# Tuning a nanobody against a P22 antirepressor domain protein

The target is a protein from Rodentibacter pneumotropicus annotated as containing a bacteriophage P22 antirepressor C-terminal domain. The sequence used here may be just one domain of it.

Target sequence: MTNRSNEKGRQIRKYFIECEKQAKLLQLALPEPPKMYQRDLTEKEMQDWCWAWYALRNYIDLTDKLQKQFGGFGGDYARAIRQLNERYGKLPQEMLPMLQRITAEFNQDITYGNG

The site lies on helices, spanning target residues E43 to R57 and L96 to T111. It offers aromatic surfaces such as W51, W53 and Y54, along with polar groups such as Q100, T103 and N107. The binder is a 126-residue nanobody, numbered sequentially along its chain rather than by an antibody scheme.

Starting design: QVQLVESGGGSVQAGGSLRLSCAASGNTDSIELYGWFRQAPGKEREGVAALLPPVLLAYYADSVKGRFTVSLDNAKNTVYLQMNSLKPEDTALYYCAAVFDPGPGKPLDEGEYDYWGQGTQVTVSA

Predicted starting complex, target first:
């Protein structure tokens, strides 16, 4: 969902609100809403976050390939590779929606002059 | 490998708009950074905009910030450059570029890109 106009952006946000509402109906408990924190990022800080994510994704992709290649071997390196994949392997995918949301807001700010 | 084909160039009066398209074909799933570059007569080629598709981070040269917008249609493997408020100094041959394995340093540096289109001409009259 990278193509937005003001009207389409409003419709996309309404769609995500509806999806979140359906997900909450599947939960049997009503937890407290998460506490929100507001912080500004400089252009460089936003870029550094995105490239840190990109690097992490690439390192995880590499360890996944190594595990497939060496997964039947014993030893300290094979064990370390398995542990890295099991512990962190899903982290890039889990972080991606948050980064895409933040970059969408950042791209709009630098494109439309909200500064 | 990857082929990049630009389109959408043309002539427009100052203050006008154009949208450039860059259709990518071949091993497009491996593309991790798209760039738009331009070369005016007698000048070096310069970076204009770039897009890092996984996180959708955009880069713009200072001279085009607020006027140009880069975007991607993944379903069509097509990257766009929307150019608004065009000026005569935007007149140039515009190139699309791509790379599989970008670094964080200089997304607007032509040395970071491996694949290039043939270019599409944009002419902005006063």
């Amino acid at each position: 969902m990278t193509n937005r106009s003001n009207e389409k952006g409003r419709q996309i946000r309404k769609y995500f609100i509806e999806c979140e509402k359906q997900a909450k109906l599947l939960q049997l408990a009503l937890p407290e809403p998460p506490k929100m924190y507001q912080r500004d990022l400089t252009e460089k800080e936003m870029q550094d976050w995105c490239w840190a994510w990109y690097a992490l994704r690439n390192y995880i992709d590499l360890t996944d390939k190594l595990q497939k290649q060496f997964g039947g071997f014993g030893g300290d390196y094979a064990r370390a590779i398995r542990q890295l994949n099991e512990r962190y392997g899903k982290l890039p995918q889990e972080m991606l929606p948050m980064l895409q949301r933040i970059t969408a807001e950042f791209n709009q700010d630098i494109t439309y002059g909200n500064g | 490998q990857v082929q990049l084909v630009e389109s959408g160039g043309g002539s427009v009066q100052a203050g006008g708009s154009l949208r450039l398209s860059c259709a990518a074909s071949g091993n497009t799933d491996s593309i991790e950074l798209y760039g738009w570059f331009r070369q005016a007569p007698g000048k070096e080629r310069e970076g204009v905009a770039a897009l890092l598709p996984p996180v959708l981070l955009a880069y713009y040269a200072d001279s085009v910030k607020g006027r140009f917008t880069v975007s991607l249609d993944n379903a069509k493997n097509t990257v766009y450059l929307q150019m608004n408020s065009l000026k005569p100094e935007d007149t140039a041959l515009y190139y699309c570029a791509a790379v599989f394995d970008p670094g964080p340093g200089k997304p607007l540096d032509e040395g970071e890109y491996d694949y290039w289109g043939q270019g599409t001409q944009v002419t902005v009259s006063a």

All structures and outcomes here come from a model, so they are plausible predictions that no experiment has checked. Each design is built on and compared with the best so far, called the reference.

## L52M/P54T/L57I

All three mutations fall in the binder's CDR2. L52 rests on target W51, P54 lies against target W53 and hydrogen bonds through its backbone to Q100, and L57 contacts target Q47, C50, T103 and F106.

Predicted affinity for the target worsens sharply. The model cannot place this binder reliably, so the contacts don't show which mutation is responsible. The starting design remains the reference.

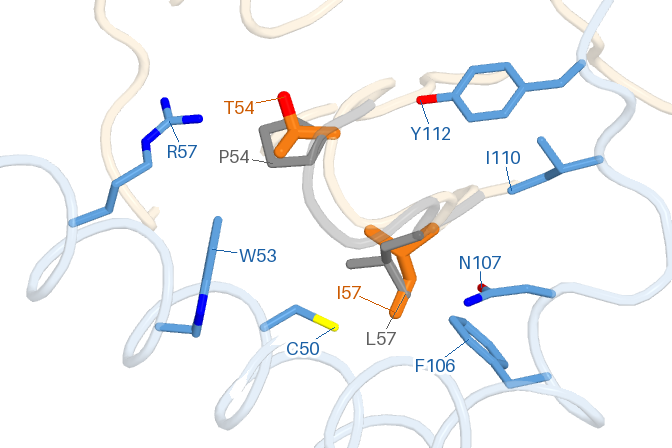
L57I and P54T near target C50, W53, R57 and F106, with old side chains in gray, new ones in orange and target residues in blue. Each close-up shows one of several predicted models, with close polar atoms joined by dashes; the text follows the consensus of the predictions, so the two can differ.

## E32D

In CDR1, the binder's E32 leans on target Y54 and forms a salt bridge with target R57. Aspartate carries the same charge on a shorter arm.

E32D is a probable improvement in binding. D32 keeps both interactions and adds a hydrogen bond to target Y54, suggesting that the shorter side chain positions its carboxylate to serve both partners. This becomes the reference.

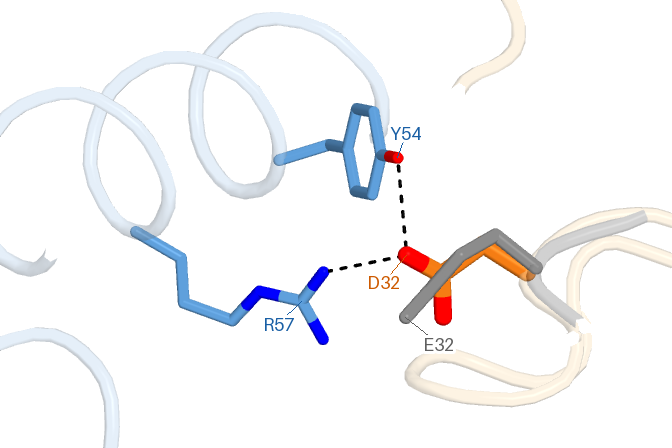
E32D beside target Y54 and R57.

## V55F

The binder's V55, in CDR2, nestles among target C50, W53 and L99, with a backbone hydrogen bond to T103.

From what the model says, V55F likely diminishes binding a great deal. No dependable binding mode emerges, perhaps because a phenyl ring is too large for the space that valine fills. V55 stays.

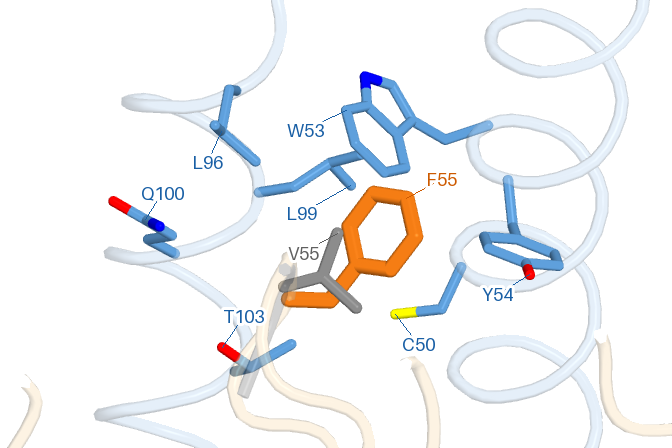
V55F, laid onto the earlier design's pose, among target C50, W53, L99 and T103.

## D32I

Isoleucine replaces the binder aspartate that hydrogen bonds to target Y54 and pairs with target R57.

In the model, D32I hurts binding badly, leaving the binder's placement uncertain. A hydrocarbon side chain can make neither polar interaction, which probably explains the loss. D32 is kept.

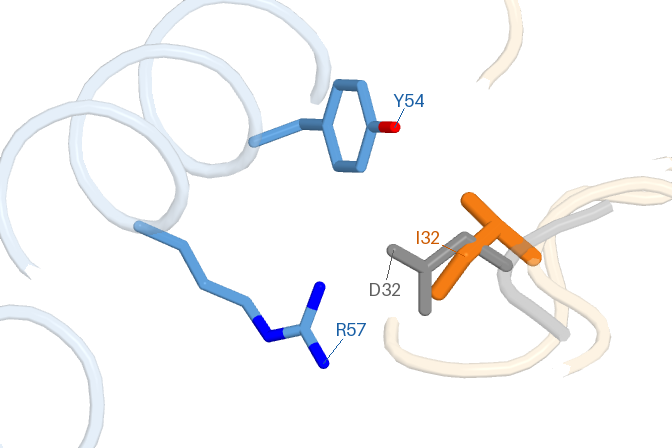
D32I next to target Y54 and R57.

## L57H/A58N/P102L

In this reference, the binder's L57 contacts target Q47, C50 and T103, while A58 only grazes N107. P102, in CDR3, sits against target W51 and Y54.

With L57H/A58N/P102L in place, the binder is predicted to fall far short of the reference, and the model finds no convincing complex. A more polar residue at binder position 57 or a reshaped CDR3 could be responsible, but the effects can't be separated. None is carried forward.

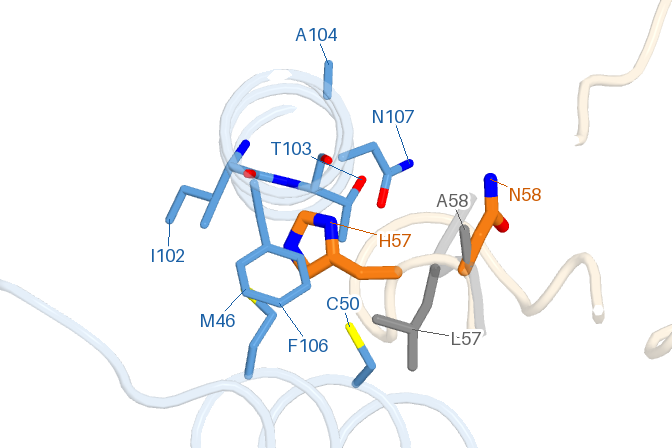
L57H and A58N, laid onto the earlier design's pose, near target M46, C50, T103, F106 and N107.

## D32W

Here the binder's D32, partner to target Y54 and R57, becomes a large aromatic.

For the D32W variant, binding probably deteriorates severely, with no trustworthy pose. Tryptophan can in principle stack against tyrosine or arginine, but as with isoleucine, losing the small charged group seems to matter more. The reference is unchanged.

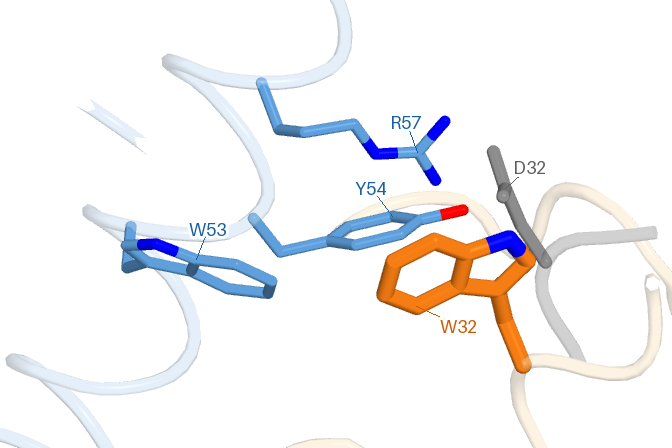
D32W alongside target W53, Y54 and R57.

## T28A/A58P/D101E

The binder's T28, in CDR1, has no lasting contact with the target. A58 in CDR2 brushes target N107, and D101 in CDR3 brushes target Y54 and N58.

Predicted affinity improves with T28A/A58P/D101E. P58 now rests against target F106 and N107, while A28 makes no lasting contact and E101 only skims Y54. Nearby, binder P54 gains contact with target Y54, binder L57 reaches M46, and the backbone hydrogen bond of binder L56 moves from target N107 to T103.

Proline may stiffen CDR2 in a useful shape, though no design isolates its contribution. All three mutations enter the reference.

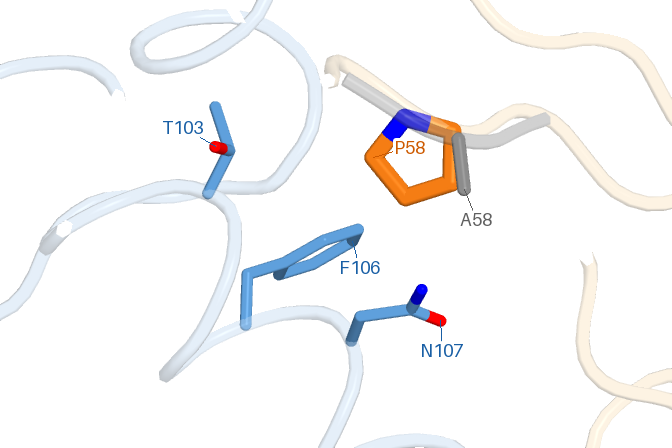
A58P beside target T103, F106 and N107.

## D32N/P58S/Y59W

The binder's D32 engages target Y54 and R57, and P58 lies on F106 and N107. Its CDR2 neighbor Y59 contacts target Q47 and hydrogen bonds to W51.

D32N/P58S/Y59W is a probable major impairment to binding. N32 still hydrogen bonds to target Y54 and R57, but the salt bridge is gone. S58 trades proline's packing for hydrogen bonds to N107, and W59 touches Q47 and W51 without tyrosine's hydrogen bond. The CDR2 contact changes from the previous design also reverse.

The new hydrogen bonds apparently don't make up for the lost charge and fit, although blame can't be pinned on one mutation. The set is dropped.

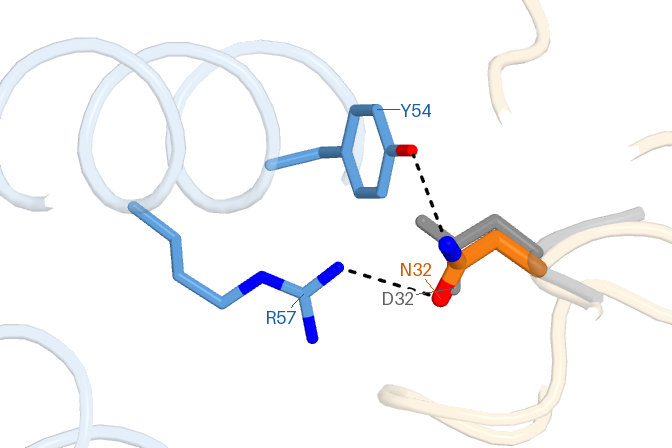
D32N with target Y54 and R57.

## P54I/L57F/Y59I

Back in CDR2, binder P54 sits against target W53 and Y54, binder L57 contacts M46, Q47, C50 and T103, and binder Y59 engages Q47 and W51.

According to the model, P54I/L57F/Y59I likely weakens binding drastically, and no clear docking arrangement appears. All three replacements are hydrophobic, which suggests that greasiness alone does not satisfy this surface. The reference stands.

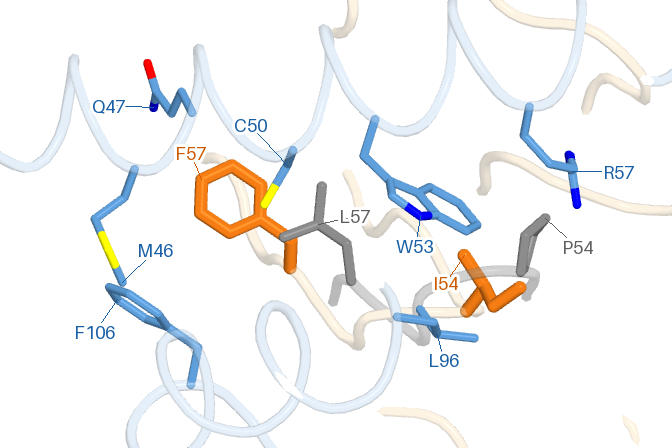
L57F and P54I near target M46, Q47, C50, W53 and F106.

## P54I

This design changes only the binder's P54, which lies on target W53 and Y54 and makes a backbone hydrogen bond to Q100.

Even alone, P54I hurts modelled binding greatly. I54 keeps target W53 and the Q100 bond but exchanges Y54 for L96, and the pose shifts. Binder L56 loses its hydrogen bond to T103, and binder L57 loses contact with M46 and T103. Proline's compact, rigid ring probably helps seat the whole loop, so it is kept.

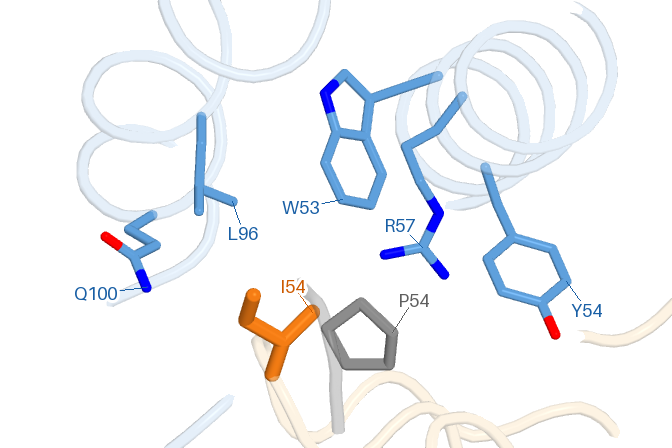
P54I among target W53, Y54, L96 and Q100.

## P53S

The binder's P53 is also in CDR2, but makes no sustained contact with the target.

With P53S in place, the binder is predicted to outperform the reference. Serine makes no sustained contact either, so the contacts don't explain the gain. A less constrained backbone might let its neighbors settle better. S53 joins the reference.

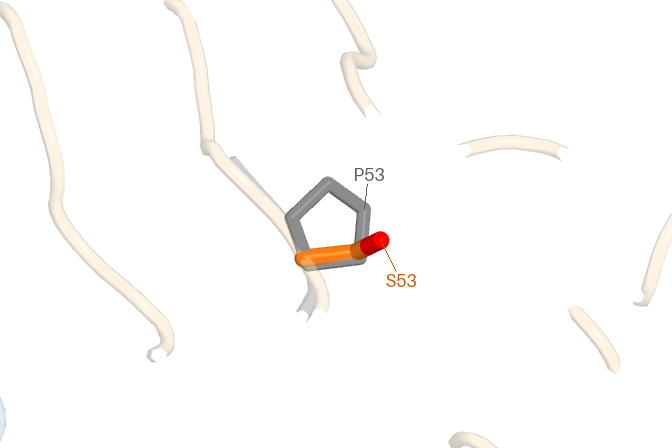
P53S, with no target residue close enough to be drawn.

## Y59T

The binder's Y59 rests against target Q47 and hydrogen bonds to W51. Threonine also has a hydroxyl, on a much shorter side chain.

For Y59T, binding probably deteriorates. T59 only just reaches Q47 and loses the bond to W51, so tyrosine's length and ring seem to matter. Y59 stays.

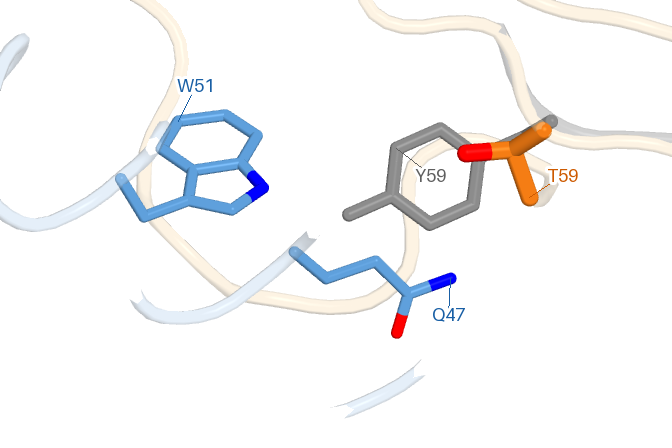
Y59T near target Q47 and W51.

## L52M/P54K/L56A

In CDR2, binder L52 touches target W51, binder P54 contacts W53, Y54 and Q100, and the backbone of binder L56 bonds to T103.

Predicted affinity worsens with L52M/P54K/L56A. M52 spreads across target C50, W51 and Y54, K54 keeps proline's contacts and adds a backbone bond to target Y54, and A56 bonds to N107 instead of T103.

The pose shifts, however. Binder D32 and S53 gain backbone bonds to target Y54, but D32 loses its earlier bond there, and framework Y60 loses its hold on target N107 and I110. The local gains may cost more than they return, and the set is discarded.

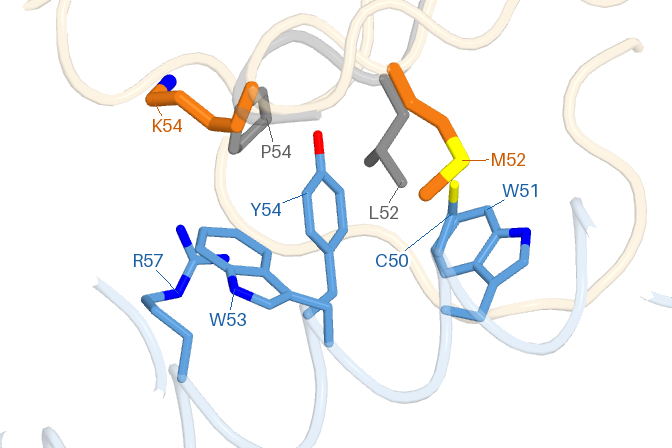
P54K and L52M near target C50, W51, W53 and Y54.

## G103E

The binder's G103, in CDR3, makes only glancing contact with target W51.

G103E is probably a wash for binding. Glutamate likewise just skims W51, suggesting that this position has room for a side chain but offers this one no useful partner. The reference keeps glycine.

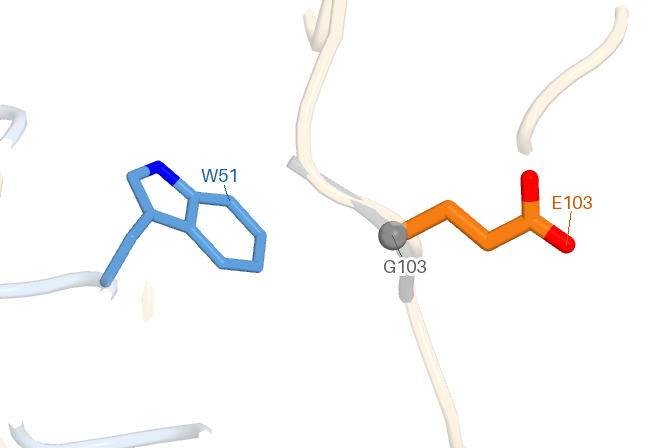
G103E beside target W51.

## V55L/L57F/E101Y

Binder V55 fits among target C50, W53 and L99, and binder L57 now contacts Q47, C50, T103 and F106. Binder E101 lightly touches target Y54.

The model indicates that V55L/L57F/E101Y likely diminishes binding steeply, and it cannot settle on a pose. Crowding in CDR2 would fit the V55F result, but with three residues enlarged at once, that remains a guess. None is retained.

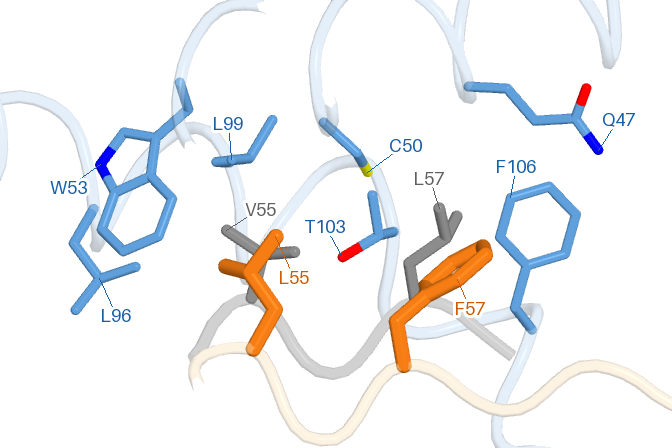
V55L and L57F among target Q47, C50, W53, L99, T103 and F106.

## T28A/E32D/P53S/A58P/D101E

The best design overall is the reference reached with P53S, carrying these five mutations. It is predicted to bind far better than the start, and the model is confident in its interface.

Final design: QVQLVESGGGSVQAGGSLRLSCAASGNADSIDLYGWFRQAPGKEREGVAALLSPVLLPYYADSVKGRFTVSLDNAKNTVYLQMNSLKPEDTALYYCAAVFEPGPGKPLDEGEYDYWGQGTQVTVSA

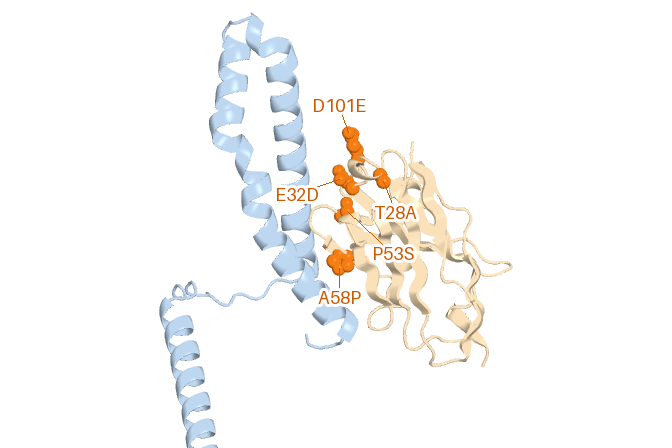
The whole final complex, with the target in pale blue, the binder in pale orange and side chains that differ from the start as orange spheres.

## What this target wants from a binder

The predictions favor a closely fitted CDR2 at the heart of the interface. That means proline at binder position 54 against target W53 and Y54, a small hydrophobe like valine at 55, and tyrosine at 59 reaching target Q47 and W51. Leucines at binder 52 and 57 and proline at 58 complete the packing, though these were only changed in combinations. Serine is preferred to proline at binder 53 despite its lack of contacts.

At binder position 32, the model favors a short acid that pairs with target R57 and hydrogen bonds to Y54. Support comes from CDR3 prolines 102 and 104 on target W51, and from the framework, where Y60, K65, T69 and V70 together engage target E43, N107, I110 and T111.

The predictions argue against hydrophobes at binder position 32, extra bulk at 55, shortening the side chain at 59 and replacing proline 54. They also caution against adding local contacts at the cost of shifting the overall pose.